Biochemist: How does a binder cover exposed hydrophobic side chains when acids and bases lie right beside them? That is the problem at this site on a bacterial tetratricopeptide repeat-like domain-containing protein.

The target sequence is: MKFDYRLPVLIAVLAVASAYYNVTRRAVPPGITQEEHFKRAEELHSKILREDGSIDKNKVREALAEYKLALDASDLRLSAKSHIGAGQMNILEGDTSAAIAEWKNVSVILPGDFESLRAMKSIADAMKENGQKEDAKEWYKKIVSEFGDSKLPQAMKVIVNSTRKEMN

The starting minibinder, of 85 residues, is: SREEIERLIRRILEILEKNEEKLRILAAAMTSSDPEKRKYARILLLQVLEKMMFQIAEILMKLEEEMDDDDDDDGRRRRRRRRRR

The predicted pose of the binder on its target:
């Protein structure tokens, strides 16, 4: 392990990442693909937080619309991420049922995938926040049942282990 | 390889940098006297932290693969087969 230069690397990476990020956000061509709709949604999503800590609800609505235009992407990972983003916008609009409906699609699209784990955790967390504690526990149990195998990569085990506490 | 490990570490640092300002704003909003601001700050803070957690976990999975191949390769031939052009 060679990590002795982490601080100078962090500073350089932050500067380069900021410049790189700004360069990659250039004009969008006409005839927008589903991938471009997803990119627009992600850009709007990144800008919903105002500097004063309030949320730009118009951008939430716009991001939701753009995610919806990317749901049927032929790239299944992009489709799954669009469902996750759409659900997050629905939560910000106060529609927990719509958010859960969006997230349920991810397990159909990418069963057993990392994005499916993410979506299932979002469902369980949303149910818990909505006061549906028993329903949330059932979803946490599903996560552990589907992803609790010792053969998982270590990073996924951390996420699954954090949900084990919620089963109780 | 060392170059791939360094690239993966840069991606983790990028995730931290991209979200640093948002996390500061959200942390301050969590202590606001305005209950609407606290409500949405909590929701968005959880969304941001969840996204970061899954992004970093995905990168850590790749780092585990790179480090295991490098560390376990003394006296083995699997590294040479994978490095062949």

Structural biologist: Its second helix makes most of the contacts, with help from the first. Every structure and outcome here is computed, and none comes from a binding measurement.

Biochemist: What does K51→R, in the binder's second helix, do?

Structural biologist: Predicted binding is improved, and this design becomes the incumbent, the best so far and the basis for further changes. Arginine keeps lysine's salt bridge to target E42. Next door, binder E50 trades a hydrogen bond to target S122 for packing and a salt bridge with R118, so the benefit may be indirect.

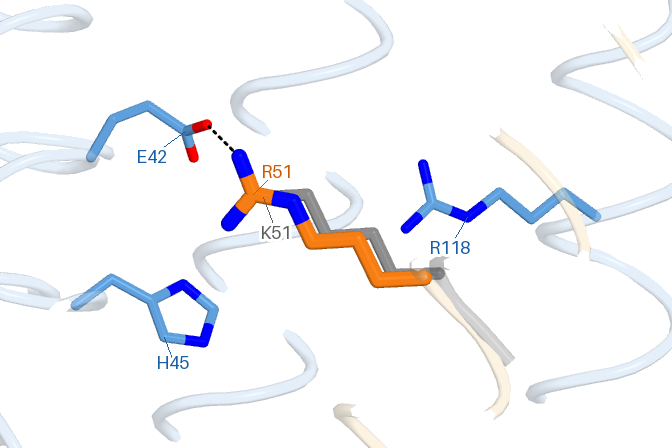
K51→R near target E42, H45 and R118, with the old side chain gray, the new one orange and target residues blue. Dashes in these pictures mark polar contacts in a single prediction; the discussion ignores those that don't recur across predictions.

Biochemist: And A57→M, farther along that helix?

Structural biologist: It scores below the incumbent, so alanine stays. Alanine rests against target F114, while methionine also reaches A155 and I159. Added contacts don't explain a loss, though the space may suit a small side chain.

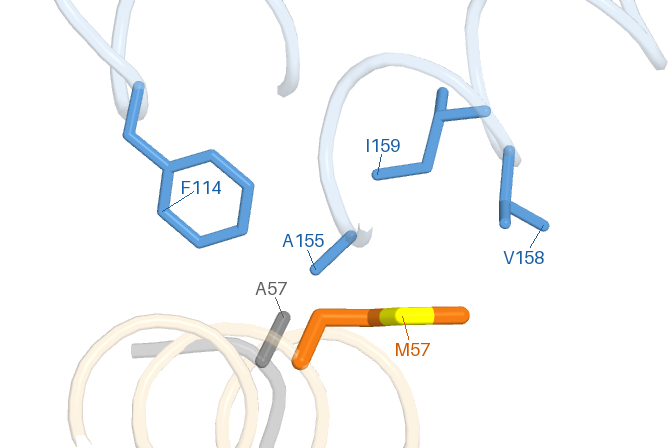
A57→M with target F114, A155, V158 and I159.

Biochemist: What about Y40→D, near the start of that helix?

Structural biologist: The modelled interface improves greatly, and D40 joins R51 in the incumbent. Tyrosine lies against target I55, K57 and L92. Aspartate keeps the I55 contact and forms a salt bridge with K57, while binder L44 picks up target L92. The new charge pair probably drives the gain, which comes even though binder E50 loses its bonds to target Q88 and R118.

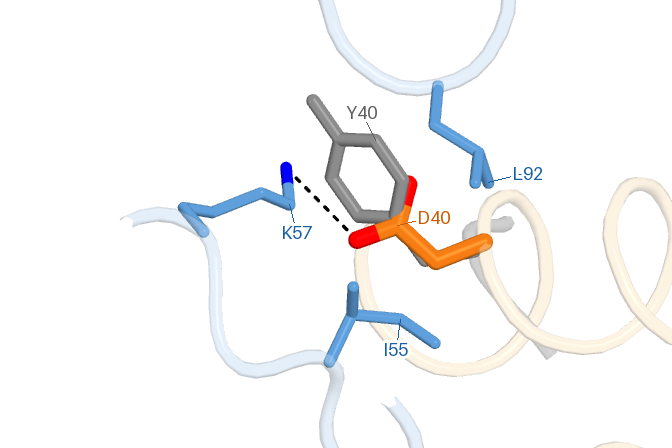
Y40→D with target I55, K57 and L92.

Biochemist: How does E21→R fare in the first helix?

Structural biologist: Predicted binding is essentially unchanged, and the incumbent stands. Glutamate has no stable partner on the target, whereas arginine pairs with target E51. A new salt bridge need not help, perhaps because exposed charges are already well served by water.

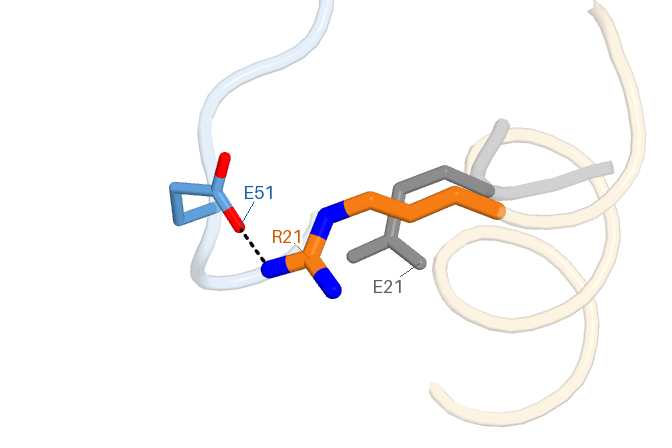
E21→R with target E51.

Biochemist: And E58→R, back in the second helix?

Structural biologist: It scores about level and is not kept. Both side chains touch target F114. Arginine turns a like-charge encounter with target E115 into a salt bridge, but approaches the target's positive R77, so the effects may cancel.

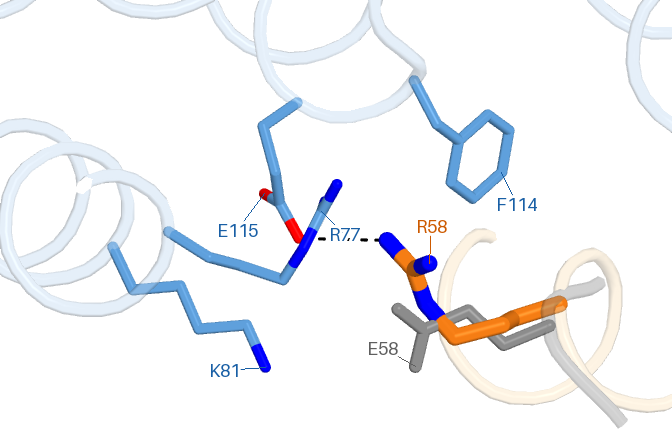
E58→R with target R77, K81, F114 and E115.

Biochemist: What happens with E50→L?

Structural biologist: The modelled interface deteriorates sharply, so glutamate stays. In the incumbent, this mid-helix residue only grazes target R118, K121 and S122. Leucine settles against R118 and K121 but cannot offset their positive charges. I infer that an acid matters here even without a steady salt bridge.

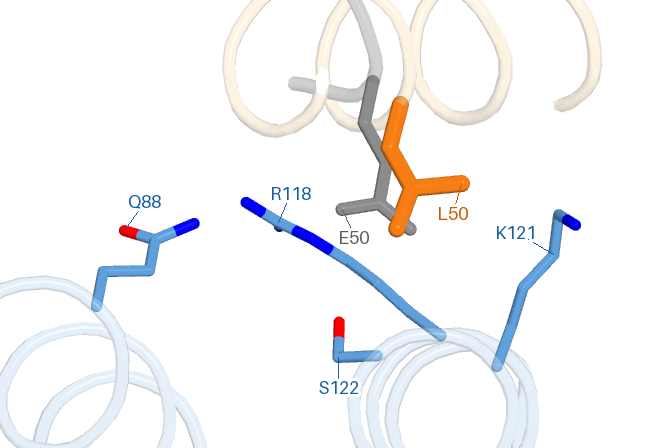
E50→L with target Q88, R118, K121 and S122.

Biochemist: What of M61→E, toward the far end of that helix?

Structural biologist: Predicted binding is reduced, and methionine is retained. It lies against target F114 and P153. Glutamate keeps P153 and hydrogen-bonds to the Q154 backbone, but lets go of F114. That bond seems a poor exchange for nonpolar cover on an aromatic ring.

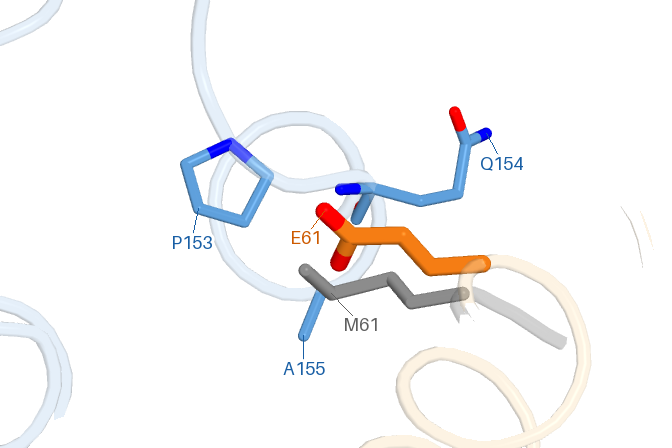
M61→E with target P153, Q154 and A155, the old binder overlaid on the new pose.

Biochemist: And R42→Y, early in the same helix?

Structural biologist: The design roughly ties with the incumbent, which keeps arginine. The salt bridge to target E129 gives way to a glancing tyrosine contact, suggesting that this charge pair contributes little.

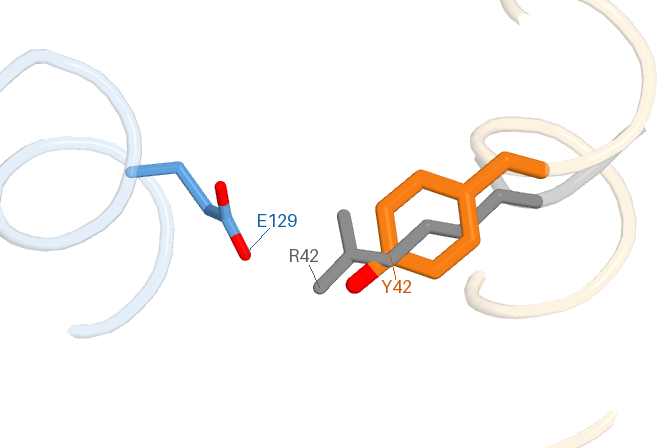
R42→Y with target E129.

Biochemist: How about F54→I?

Structural biologist: There is no clear difference in predicted binding, so F54 remains. From the second helix, phenylalanine contacts target F114, L117, R118 and I159, while isoleucine holds only F114 and R118. New polar contacts may compensate, as binder Q47 bonds to target H45 and binder E50 pairs with target R118.

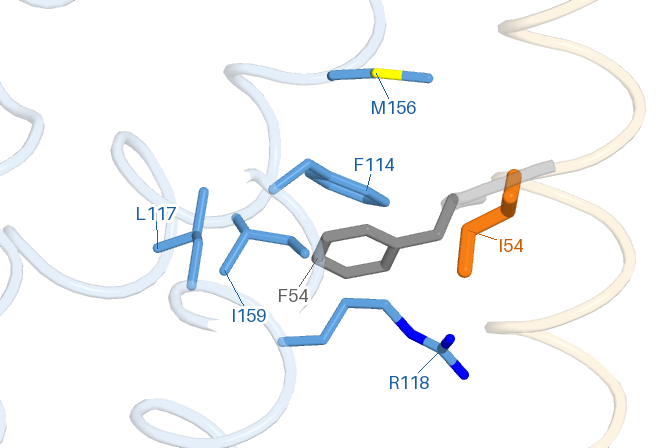
F54→I with target F114, L117, R118, M156 and I159.

Biochemist: What does Q47→I do, in the middle of that helix?

Structural biologist: It scores above the incumbent and is carried forward with D40 and R51. Glutamine touches target Q88 and hydrogen-bonds to its backbone. Isoleucine gives up that bond but rests on both Q88 and L92, plausibly a better match for the nonpolar leucine. Binder E50 also regains its bonds to target Q88 and R118, and binder R51 meets target H45, which may contribute.

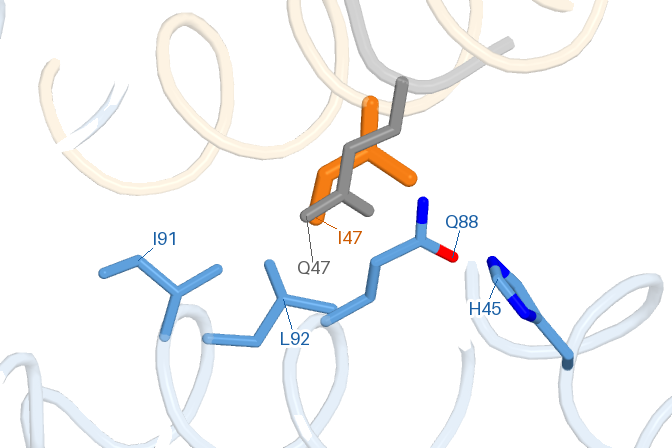
Q47→I with target H45, Q88, I91 and L92.

Biochemist: And its neighbour, V48→T?

Structural biologist: The modelled interface is about as good as before, and valine stays. Neither it nor the similarly shaped, more polar threonine makes lasting contact with the target.

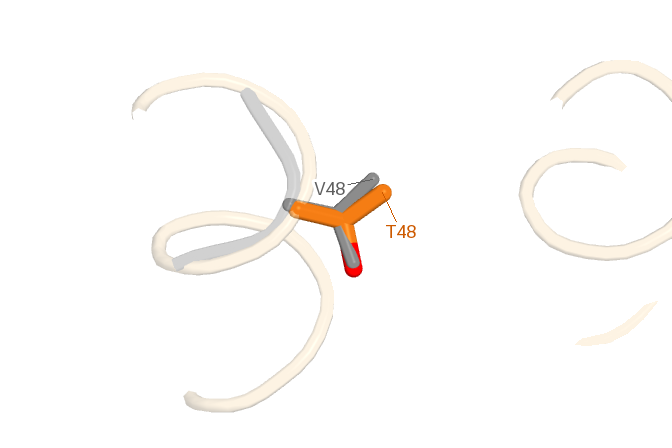
V48→T, with no target residue close enough to draw.

Biochemist: What about E17→Q in the first helix?

Structural biologist: Predicted binding is unchanged, so the change is dropped. It removes a charge at a position where neither side chain engages the target steadily.

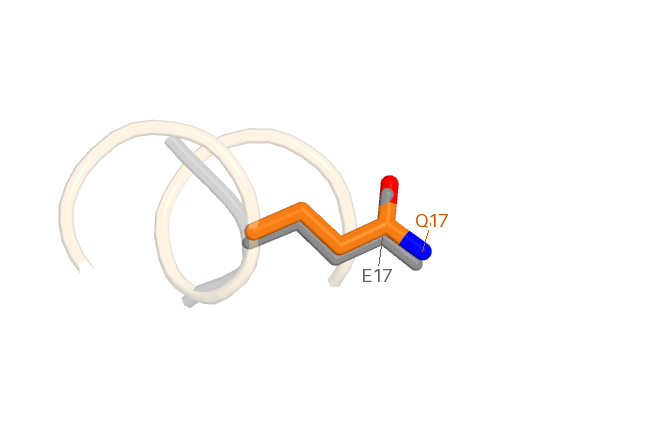
E17→Q, with no target residue near enough to show.

Biochemist: How does I43→T fare in the second helix?

Structural biologist: It comes out about even, and isoleucine remains. Both touch target I91 and L92. Threonine's methyl group may preserve enough of that packing despite the hydroxyl beside it.

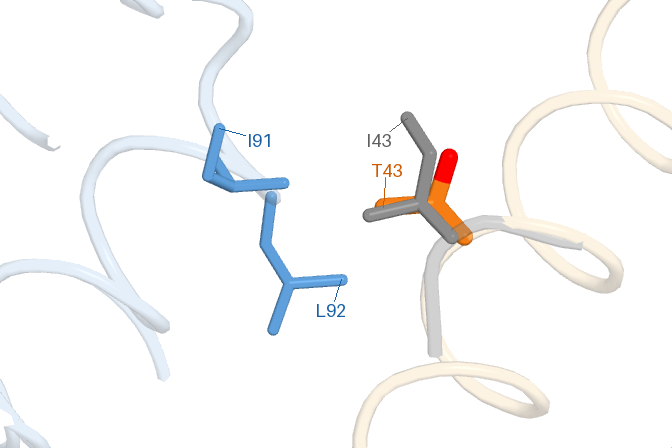
I43→T with target I91 and L92.

Biochemist: And D73→T?

Structural biologist: The prediction hardly moves, and the incumbent holds. This position lies in a binder loop, where neither aspartate nor threonine finds a regular target partner.

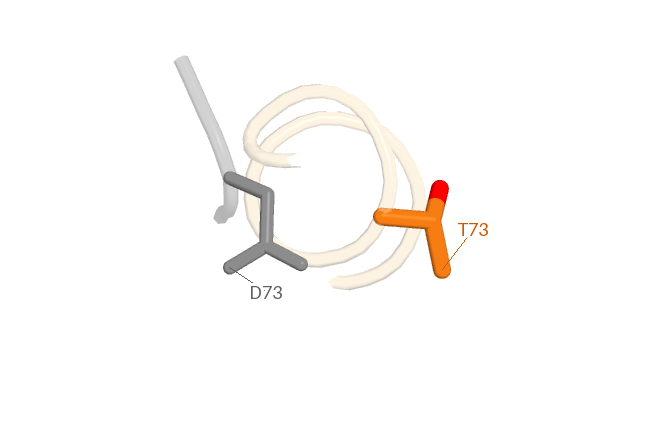
D73→T, the old binder overlaid on the new pose, with no target residue in drawing range.

Biochemist: What does I43→V give?

Structural biologist: It scores alongside the incumbent and is not adopted. Valine is a carbon shorter than isoleucine yet still reaches target I91 and L92. Together with threonine, it suggests that this position tolerates smaller branched side chains.

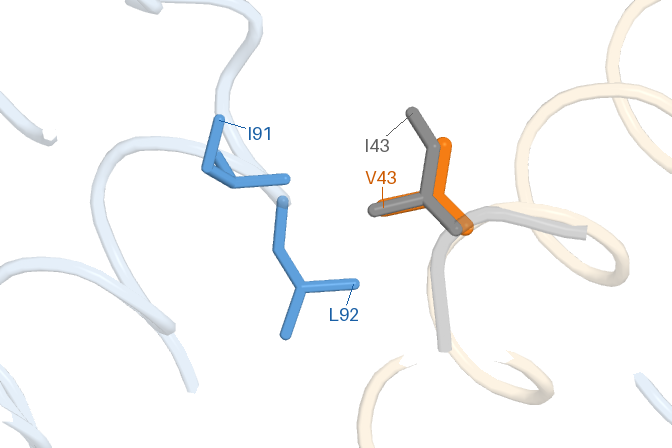
I43→V with target I91 and L92.

Biochemist: And R42→Y, now with I47 in place?

Structural biologist: Predicted binding is again about the same, so arginine stays. This time tyrosine lies against target E129 and hydrogen-bonds to it, replacing the salt bridge. The manner of contact with E129 appears to matter little in either setting.

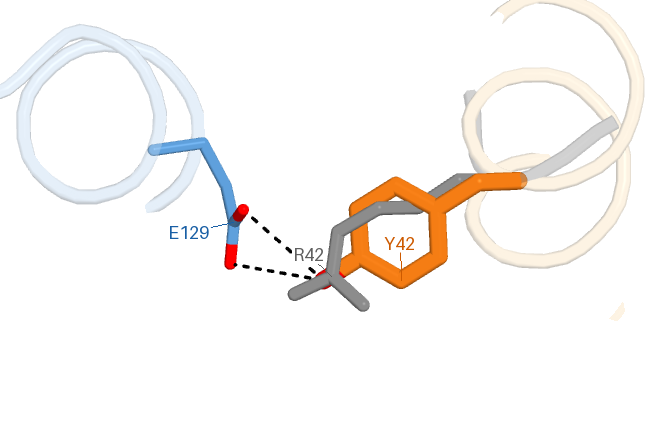
R42→Y with target E129.

Biochemist: Which design is best overall?

Structural biologist: The one carrying Y40→D, Q47→I and K51→R. It scores far above the start, and its interface is predicted with confidence.

Its sequence is: SREEIERLIRRILEILEKNEEKLRILAAAMTSSDPEKRKDARILLLIVLERMMFQIAEILMKLEEEMDDDDDDDGRRRRRRRRRR

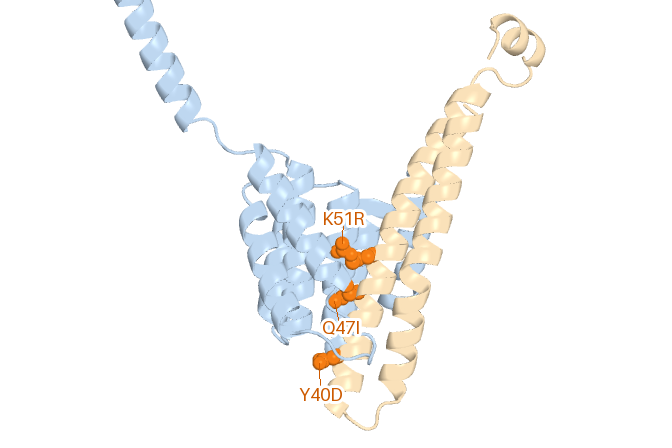
The whole final complex, with the target pale blue, the binder pale orange and side chains that differ from the start as orange spheres.

Biochemist: So what does this target want from a binder?

Structural biologist: The predictions favor a helix with a nonpolar face and well-placed charges. They favor an acid at binder position 40 facing target K57, another at 50 beside target R118 and K121, and arginine over lysine at 51, facing target E42.

For packing, they favor isoleucine at 47 against target Q88 and L92, a small residue at 57 against F114, and methionine at 61 across F114 and P153. Binder I25, L26 and L44 also cover target L49, though no change tests them. Binder positions 42, 43, 54 and 58 tolerate the substitutions tried.

The changes to avoid are leucine in place of the acid at 50, methionine's bulk at 57 and glutamate at 61. An extra salt bridge or more packing does not by itself improve predicted binding, so judge each side chain by what it gives up and by all its neighbours.